Side-chain choices for an antibody Fv against an Actibacterium HPt domain-containing protein

The target is an HPt domain-containing protein from Actibacterium, possibly one domain of it: MDPERLALLYVELGEARAQAAVARAMEDLAVTLERMKGYLRAGRSSGLVQGAHRICDIADPLGLSSLSRVAADVGEAAGAGDKVAQAATVARLERVAGRSLKMVWDLQDMSG

The starting antibody Fv is: VH: EVTLKESGPALVKPTQTLTLTCTFSGFPVSTDGLFIGWIRQPPGKALEWLANIFYNDEKFYNPSLKNRLTISKDTSKNQVVLTMTNMDPVDTATYYCARVFFSIMFVWGQGTMVTVSS VL: DIQMTQSPSSLSASVGDRVTITCLASEDILEQLAWYQQKPGKAPKLLIYAADILKSGVPSRFSGSGSGTDYTLTISSLQPEDFATYYCQQGYDLPLTFGGGTKVEIK

Backbone model:
Amino acid sequence: MDPERLALLYVELGEARAQAAVARAMEDLAVTLERMKGYLRAGRSSGLVQGAHRICDIADPLGLSSLSRVAADVGEAAGAGDKVAQAATVARLERVAGRSLKMVWDLQDMSG
Amino acid sequence: EVTLKESGPALVKPTQTLTLTCTFSGFPVSTDGLFIGWIRQPPGKALEWLANIFYNDEKFYNPSLKNRLTISKDTSKNQVVLTMTNMDPVDTATYYCARVFFSIMFVWGQGTMVTVSS
Amino acid sequence: DIQMTQSPSSLSASVGDRVTITCLASEDILEQLAWYQQKPGKAPKLLIYAADILKSGVPSRFSGSGSGTDYTLTISSLQPEDFATYYCQQGYDLPLTFGGGTKVEIK
Repeated sequence: MDPERLALLYVELGEARAQAAVARAMEDLAVTLERMKGYLRAGRSSGLVQGAHRICDIADPLGLSSLSRVAADVGEAAGAGDKVAQAATVARLERVAGRSLKMVWDLQDMSG
Repeated sequence: EVTLKESGPALVKPTQTLTLTCTFSGFPVSTDGLFIGWIRQPPGKALEWLANIFYNDEKFYNPSLKNRLTISKDTSKNQVVLTMTNMDPVDTATYYCARVFFSIMFVWGQGTMVTVSS
Repeated sequence: DIQMTQSPSSLSASVGDRVTITCLASEDILEQLAWYQQKPGKAPKLLIYAADILKSGVPSRFSGSGSGTDYTLTISSLQPEDFATYYCQQGYDLPLTFGGGTKVEIK
């Protein structure tokens, strides 16, 4: 995670608006990940690719570069048709998303 | 910090329909992105997941109860509603609503006890 | 459905003890596991998600570990407020399922 991106967001928007924007982004990530888990179960690789792109669109503006990188790995596994790799990379994506949520909450606790 | 509160009847007769409401507060006005799940716990027993609803109106149900459950939201009232048909004494439990992230219940309501008996 | 088996179902311990609770999944859940604490008459409270990530505000004496099918919650030095029932929950596949619980009691 690039904490400078989050810090700039707080400076530009103020605390309340930045917290709301980050909360909405984390909710969007969670919805997208749940959809991707469903696509994985259904064997719909195109849904995994679309979900990976959506994750990058949400993560990049927030400086969540590790999350974007793992999302790209999901897209690669889906393109290769490797069901085991798809499951493994989606699980890693969920863990990285969870760590990103923890980092955001810890930064907010430190600031307050 | 989101708070959630369940409301509904404490007593329901067998075969009746249970309607439970989860009211949430303490979140910004853009709460239309809120994820809510319902979980129940029979007295002295383990937790059982019932349903989730996401802000975009996607819904997921426990397959063992799918024909009996309906979940919906009213974002203008900060409410999520669970309906469960054909109640039976085995459905006696404390019912919780919870805020969901990544298939995990991050914040739980206090719960409401529902007894199903004649 | 993924079955979650907790052990032990109960244990007795003293303040200061190291406590370990295990959770076994019927299939690989790829570290998509949560731990909850529940005190009598109260709602469950999330402690750990993604197998090893501590929720903000949870004391650092709680930790999670494991992979595949085998997961562990550890309390490094039990405190008076930690006497409760603990549940694991998998978030990998629907339906979401919980373990049977582990009751931690004062010795």

The site is helical and draws on two stretches of the target, roughly Ala23 to Arg41 and Ala87 to Asp106, where charged side chains lie among nonpolar ones. Binder residues carry H: for the heavy chain or L: for the light chain, and target residues have no prefix. Numbering is sequential along each chain.

All structures and binding effects described here are computed, and none has been measured. Each mutant is made from the best design so far, the incumbent, and compared with it.

1. What does H:p.Asp32Gly do to a design whose CDR-H1 aspartate forms a salt bridge with Arg24? The mutant is predicted to bind far worse, and the starting design remains the incumbent. No reliable pose emerges. Glycine removes the charge and also frees the backbone, so a looser loop may matter as much as the missing bridge, or more.

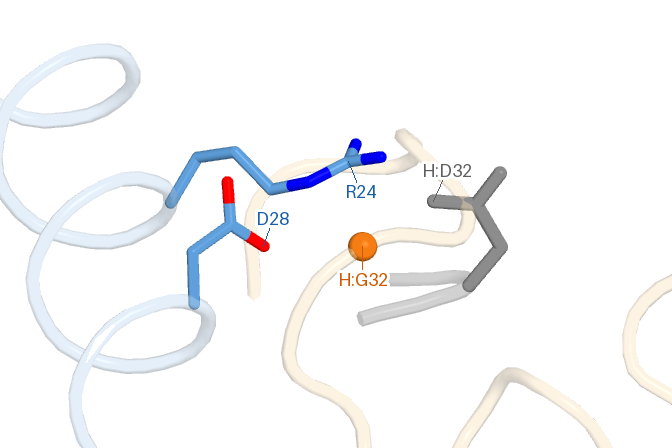
H:p.Asp32Gly is laid onto the incumbent's pose near Arg24 and Asp28, with the old side chain gray, the new residue orange and target residues blue. In every panel, a dashed line is a polar contact in that particular model; the text follows the consensus of the predictions, so the two can differ.

2. How does L:p.Tyr92Asn fare, when this CDR-L3 tyrosine only grazes Lys37, Arg41 and Ala87? It is disfavored by the calculation and set aside. The mutant cannot be placed with confidence, and the tyrosine's faint contacts do not explain the loss.

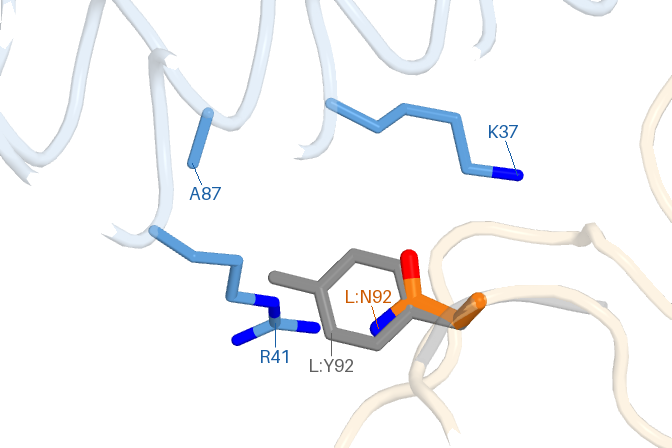
L:p.Tyr92Asn is overlaid on the incumbent's pose beside Lys37, Arg41 and Ala87.

3. What follows from H:p.Arg99His/H:p.Phe106Ile in CDR-H3, where the arginine pairs with Glu27 and the phenylalanine rests against Leu101 and Trp105? The result is a predicted loss, and neither edit is kept. The pose is uncertain. Histidine is mostly uncharged and isoleucine offers less surface than a ring, so either could be responsible.

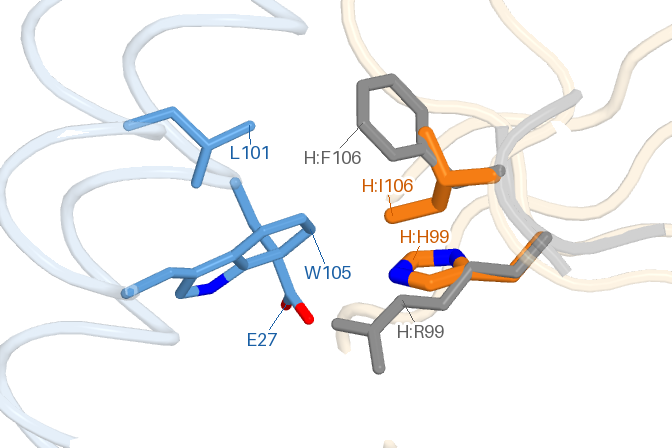
H:p.Arg99His/H:p.Phe106Ile is laid onto the incumbent's pose with Glu27, Leu101 and Trp105.

4. What is the effect of H:p.Phe54Gly, which removes a CDR-H2 ring lying against Val31 and Glu34? This mutant is a poorer predicted binder, so the phenylalanine stays. There is no dependable pose to inspect, but glycine probably leaves Val31 less covered and makes the loop more mobile.

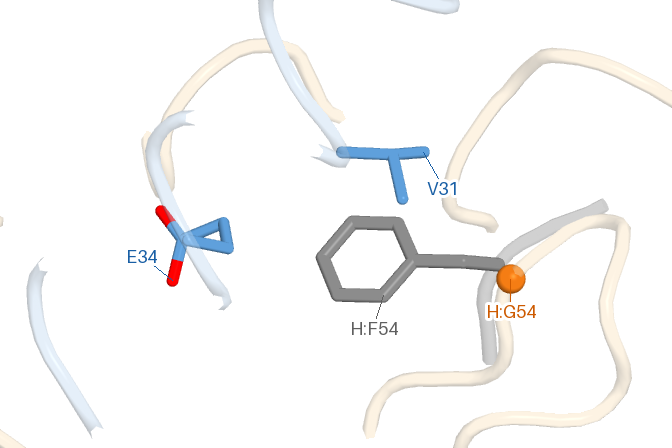
H:p.Phe54Gly is superimposed on the incumbent's pose next to Val31 and Glu34.

5. Where does H:p.Asn56Val rank, given that this CDR-H2 asparagine just brushes Val31 and Arg35? It is predicted to bind worse and is dropped. Its placement is unresolved, and the old contacts say little about why. One possibility is that valine, branched close to the backbone, suits the loop's shape less well than asparagine.

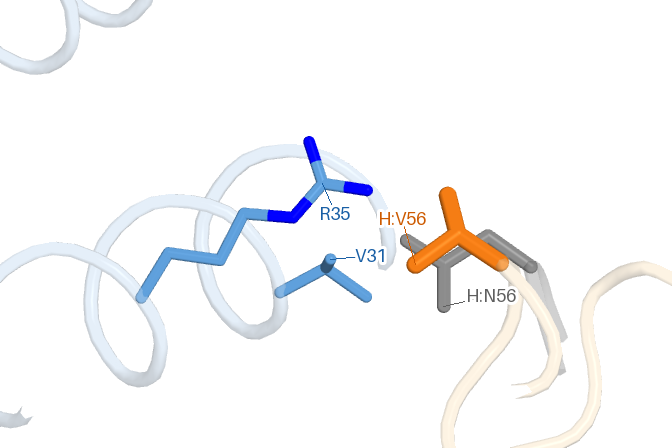
H:p.Asn56Val is shown on the incumbent's pose with Val31 and Arg35.

6. What happens with L:p.Asp93Pro, at a CDR-L3 aspartate that lies against Arg41 and forms a salt bridge with it? The calculation disfavors the edit, and the incumbent stands. No trustworthy pose results. Proline removes the charge and restricts the backbone, and either effect might unsettle this edge of the interface.

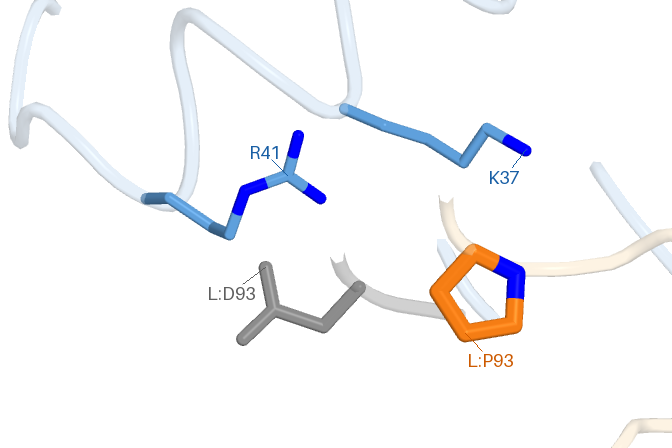
L:p.Asp93Pro is shown with Lys37 and Arg41.

7. How does L:p.Asp93Ile, another replacement for that partner of Arg41, compare with the incumbent? It is a predicted loss and is not kept. Again the pose is unclear. Since two different nonpolar residues both lose, this position may prefer a polar side chain, although that need not mean a charged one.

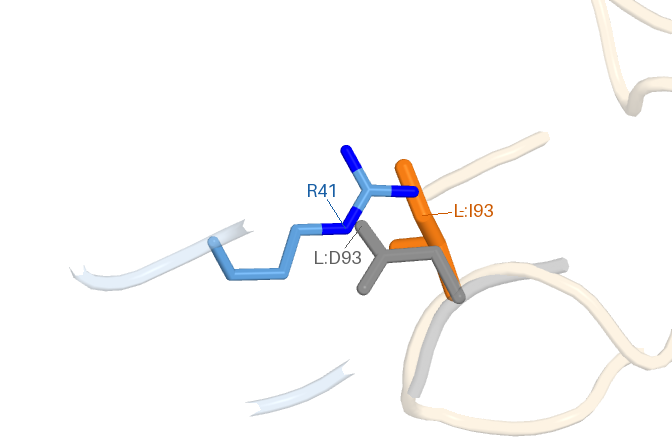
L:p.Asp93Ile is laid onto the incumbent's pose beside Arg41.

8. What comes of L:p.Leu30Asn, where the CDR-L1 leucine sits against Ala87 and Ala91? The mutant is predicted to bind far better and becomes the incumbent. L:Asn30 lies against Ala91 and Arg95, and it hydrogen-bonds to the Ala91 backbone and to Glu94 and Arg95. An amide can both donate and accept hydrogen bonds, which probably suits this mixed-charge patch better than leucine does. Elsewhere, backbone hydrogen bonds link H:Phe35 with Glu27 and L:Tyr92 with Lys37, and H:Phe102 reaches Leu29. H:Phe35 gives up Ala30 and Val31, while H:Glu58 fits less closely against Arg35.

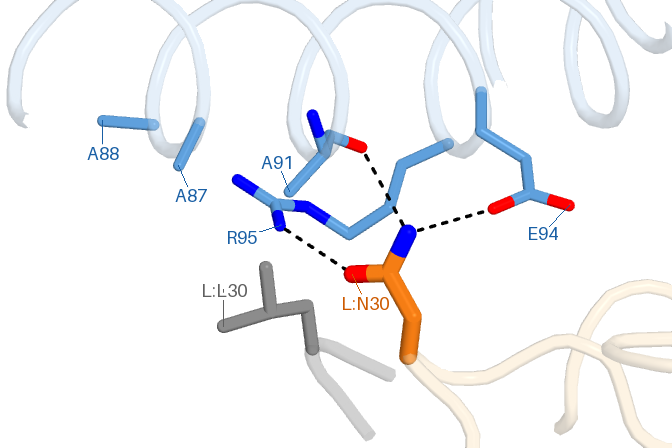
L:p.Leu30Asn is shown among Ala87, Ala88, Ala91, Glu94 and Arg95.

9. What does H:p.Phe35Thr change, when the CDR-H1 phenylalanine leans on Glu27 and shares a backbone hydrogen bond with it? It brings a predicted gain and is carried forward. H:Thr35 keeps the backbone bond and adds another hydrogen bond to Glu27, while H:Pro28 comes against Gln19. A small hydroxyl-bearing side chain is plausibly a better neighbor for a carboxylate than a nonpolar ring.

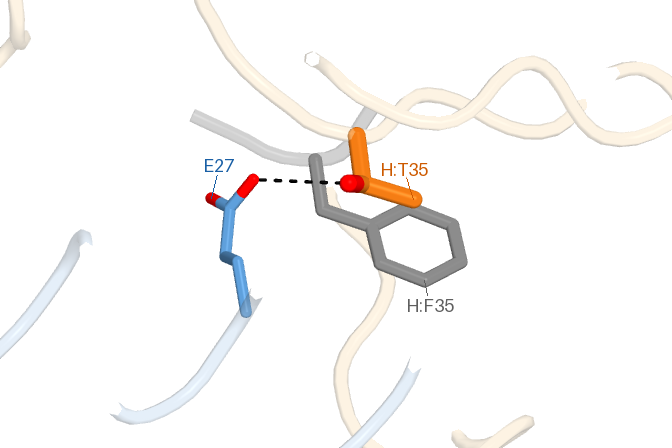
H:p.Phe35Thr is shown beside Glu27.

10. How does the current incumbent respond to L:p.Asp93Ser, at the aspartate still paired with Arg41? Predicted binding is about the same, and the aspartate is retained. The serine makes no lasting contact with the target, so the salt bridge appears dispensable here. A small polar residue may be enough, though proline and isoleucine were tried in a different background and the comparison is imperfect.

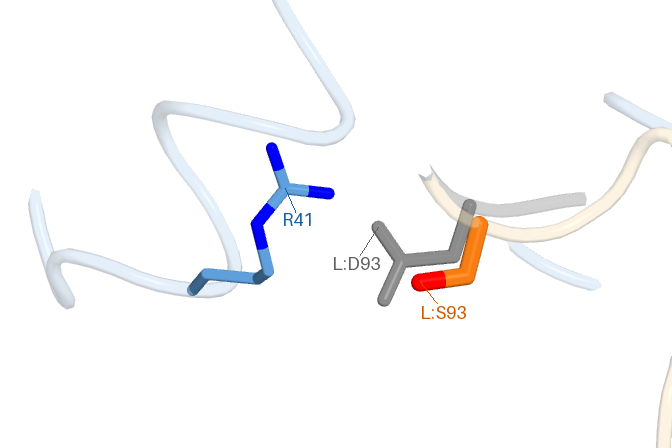
L:p.Asp93Ser is shown near Arg41.

11. What results from H:p.Tyr55Arg, where the CDR-H2 tyrosine lies across Arg24, Glu27 and Asp28 and hydrogen-bonds to Asp28? The predicted loss is large, and the tyrosine stays. The arginine still touches Arg24 and Glu27 and forms a salt bridge with Asp28, but it puts positive charge close to Arg24. The pose shifts, H:Pro28 leaves Gln19, and L:Asn30 loses its hydrogen bond to Glu94. Repulsion and displacement likely outweigh the new bridge: a charge has to suit all its neighbors.

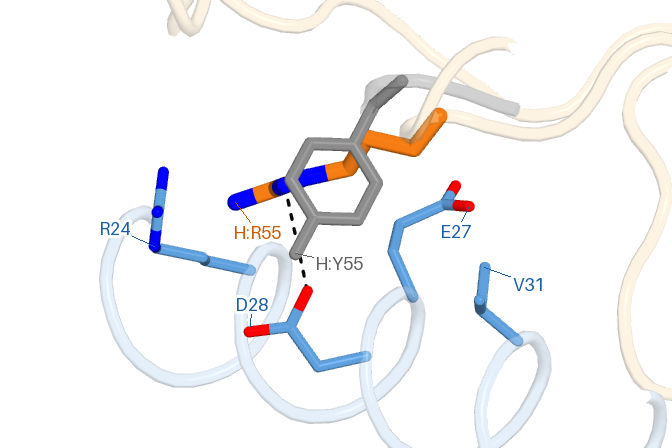
H:p.Tyr55Arg is shown with Arg24, Glu27, Asp28 and Val31.

12. How does H:p.Arg99Phe fare, putting a ring in place of the CDR-H3 arginine that pairs with Glu27? It is a far poorer predicted binder and is discarded. The phenylalanine finds no consistent partner on the target, and the bridge between H:Asp32 and Arg24 also disappears. This suggests that positive charge near Glu27 helps seat the heavy chain, which would also fit the earlier mutant containing histidine here.

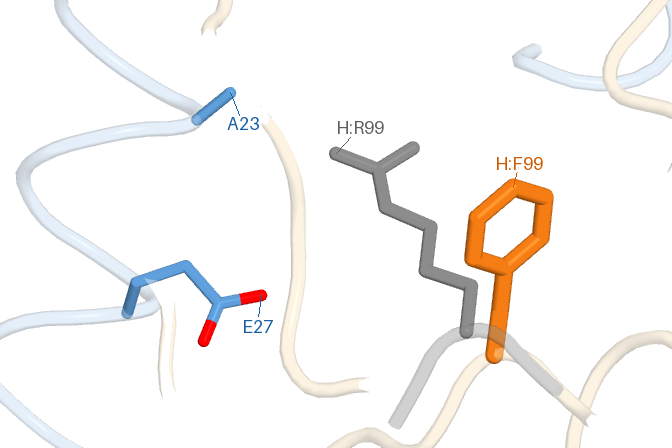
H:p.Arg99Phe is shown near Ala23 and Glu27.

13. What is the effect of H:p.Ser103Lys/L:p.Leu94Phe, at CDR-H3 and CDR-L3 residues that each only skim Glu34 in the incumbent? The pair is favored by the calculation, and both edits join the incumbent. H:Lys103 forms a salt bridge with Glu34, although it lies near the positive Lys37, while L:Phe94 still hardly meets Glu34. H:Phe101 gains contact with Leu101 and L:Tyr92 with Glu94, but L:Asp93 approaches the like-charged Glu34 and H:Pro28 leaves Gln19. The new bridge is a plausible contributor, yet neither edit is tested alone, so the credit belongs to the pair.

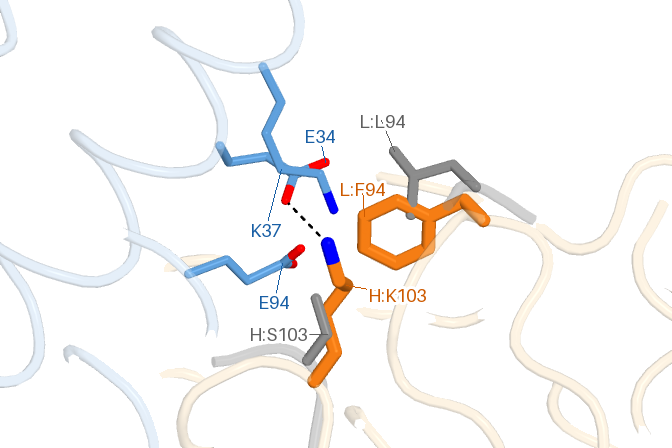
H:p.Ser103Lys/L:p.Leu94Phe is shown with Glu34, Lys37 and Glu94.

14. What follows from L:p.Asn30Leu/L:p.Gln32Tyr in CDR-L1, where the asparagine hydrogen-bonds to Ala91, Glu94 and Arg95 and the glutamine rests on Glu94? The mutant is predicted to bind far worse, and neither edit is kept. L:Leu30 merely lies against Glu94, while L:Tyr32 bonds to the Glu94 backbone and touches Gly98. New contacts elsewhere include a bridge from L:Asp93 to Lys37, but H:Thr35 loses its backbone bond with Glu27, H:Tyr55 leaves Val31 and H:Phe106 leaves Leu101. Losing the asparagine's bonds is a likely cause, in line with mutant 8, though the tyrosine's share is unknown.

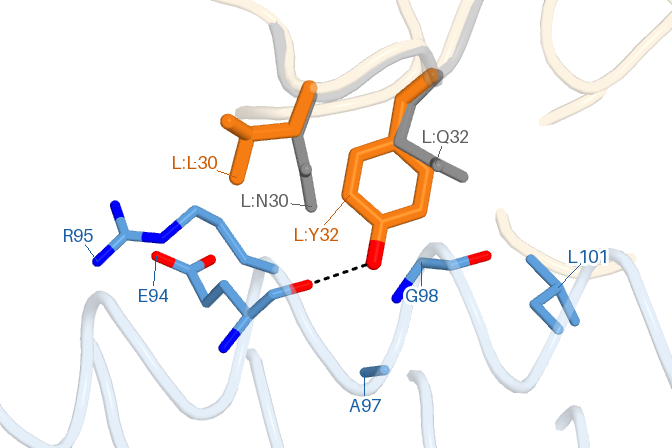
L:p.Asn30Leu/L:p.Gln32Tyr is shown near Glu94, Arg95 and Gly98, with the incumbent laid onto the mutant's pose.

15. Where does H:p.Asp32Trp rank, with a bulky ring replacing the CDR-H1 salt-bridge partner of Arg24? The prediction is essentially unchanged, so the aspartate remains. The tryptophan gives up the bridge and settles against Ala20. That contact may compensate, or the bridge may simply matter little in this incumbent.

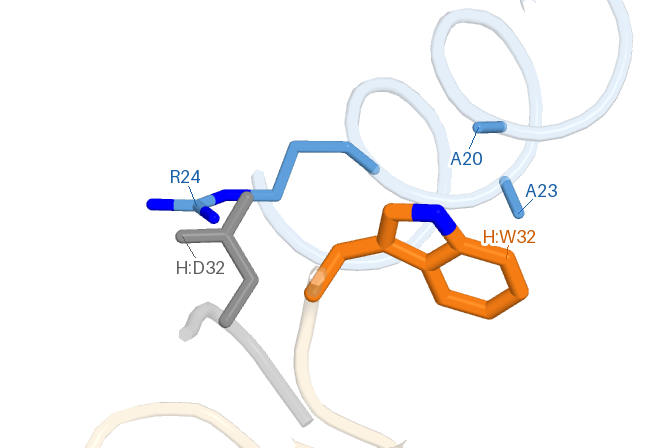
H:p.Asp32Trp is shown with Ala20, Ala23 and Arg24.

16. What does H:p.Phe102Val do, when this CDR-H3 ring nestles among Leu29, Ala30, Leu33, Ala97 and Leu101? It is disfavored by the calculation and left behind. The pose shifts, and the valine instead meets Met26, Leu101 and Trp105, with a backbone hydrogen bond to Glu27. Other contacts rearrange: H:Tyr55 and H:Asn56 leave Val31 as H:Glu58 reaches it, and H:Thr35 loses its backbone bond with Glu27. Valine seems too small to fill the nonpolar patch that the ring spans.

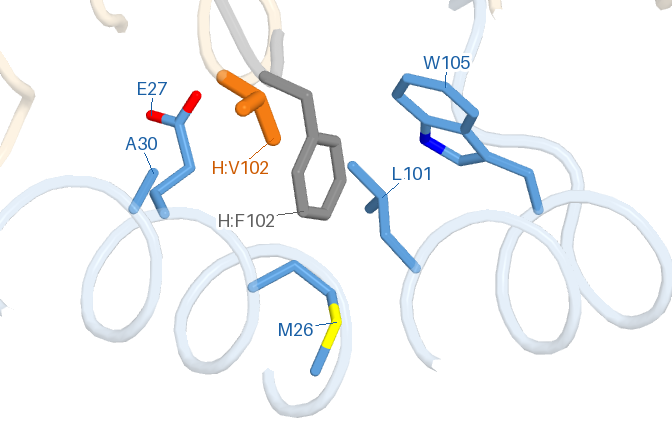
H:p.Phe102Val is shown near Met26, Glu27, Ala30, Leu101 and Trp105, with the incumbent laid onto the mutant's pose.

17. How does H:p.Phe60Tyr/L:p.Ile53Glu compare, given that the CDR-H2 phenylalanine grazes Glu34 and the CDR-L2 isoleucine lies along the target's Arg99 and Lys102? The calculation puts it about level with the incumbent, which stays. H:Tyr60 remains marginal, while L:Glu53 forms a salt bridge with the target's Arg99 and no longer rests on Lys102. H:Phe101 gains Ala23 and L:Tyr92 moves against Lys37, but H:Tyr55 fits less closely to Asp28 and H:Asn56 leaves Val31. These changes may roughly cancel.

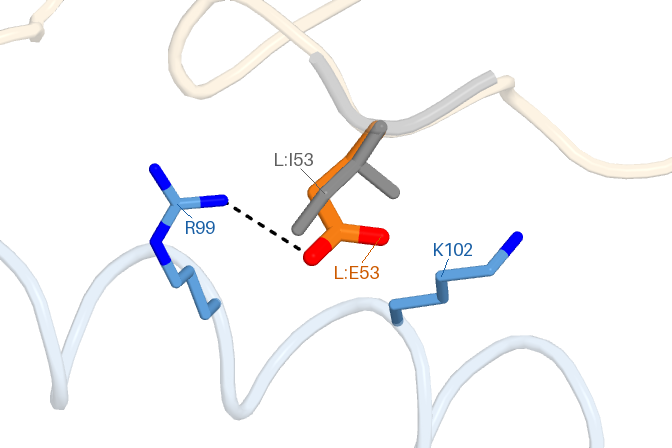
L:p.Ile53Glu is shown with the target's Arg99 and Lys102.

18. What comes of H:p.Asp32Ala/L:p.Tyr92Asn, where the aspartate pairs with Arg24 and the tyrosine touches Glu94 and has a backbone hydrogen bond with Lys37? There is no clear predicted gain or loss, and neither edit is adopted. H:Ala32 scarcely reaches Arg24, while L:Asn92 keeps the backbone bond, which needs no ring. H:Lys103 gains a bridge to Glu94, L:Asn30 loses its bond to that residue, and L:Asp93 no longer sits close to Glu34. The same tyrosine edit was disfavored in the starting design, so its cost seems to depend on the rest of the binder.

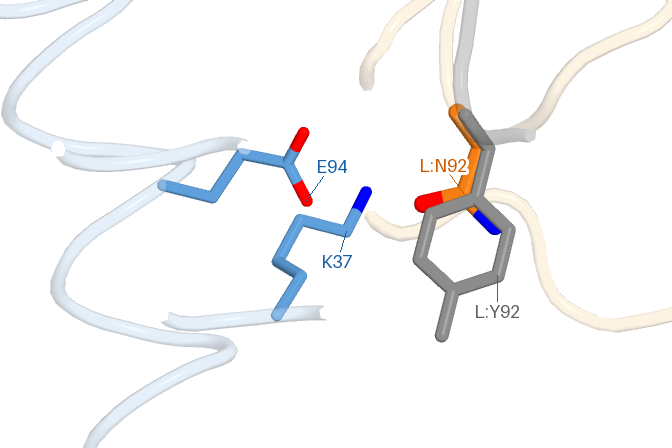
L:p.Tyr92Asn is shown with Lys37 and Glu94.

The best design of the series is mutant 13, which carries H:p.Phe35Thr/H:p.Ser103Lys/L:p.Leu30Asn/L:p.Leu94Phe. It is predicted to bind far better than the start, and its interface is modelled with confidence. Its sequence is: VH: EVTLKESGPALVKPTQTLTLTCTFSGFPVSTDGLTIGWIRQPPGKALEWLANIFYNDEKFYNPSLKNRLTISKDTSKNQVVLTMTNMDPVDTATYYCARVFFKIMFVWGQGTMVTVSS VL: DIQMTQSPSSLSASVGDRVTITCLASEDINEQLAWYQQKPGKAPKLLIYAADILKSGVPSRFSGSGSGTDYTLTISSLQPEDFATYYCQQGYDFPLTFGGGTKVEIK

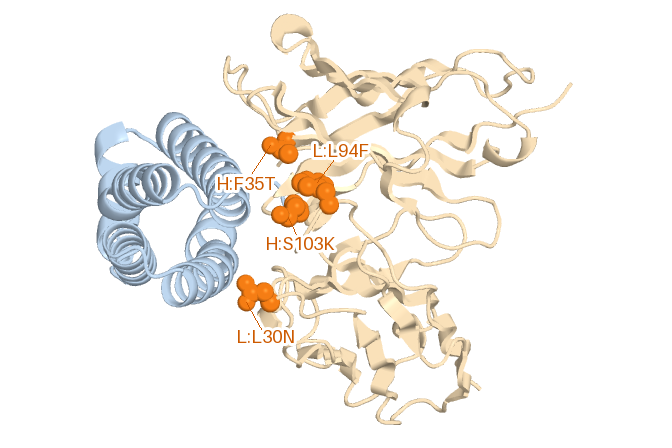
The whole final complex is shown with the target pale blue, the binder pale orange and the side chains that differ from the start as orange spheres.

The predictions favor a binder with an aromatic center and well-matched polar residues around it. H:Phe102 covers the nonpolar patch around Leu33, Ala97 and Leu101, with H:Phe101 and H:Phe106 also meeting Leu101. H:Phe54 and H:Tyr55 cover Val31, and the tyrosine bonds to Asp28. Among polar residues, the clearest preferences are an amide at L:30 for Ala91, Glu94 and Arg95, and a small hydroxyl side chain at H:35 for Glu27. Arginine is preferred at H:99, although its bridge to Glu27 is not among the final modelled contacts. Lysine at H:103, facing Glu34, is favored together with phenylalanine at L:94.

The predictions argue against shrinking the rings at H:54 and H:102, placing a positive charge at H:55 beside Arg24, or returning leucine to L:30. In the starting background they also disfavor glycine at H:32, valine at H:56, and proline or isoleucine at L:93. The outlying salt bridges to Arg24 and Arg41 appear replaceable once the rest of the interface is well matched.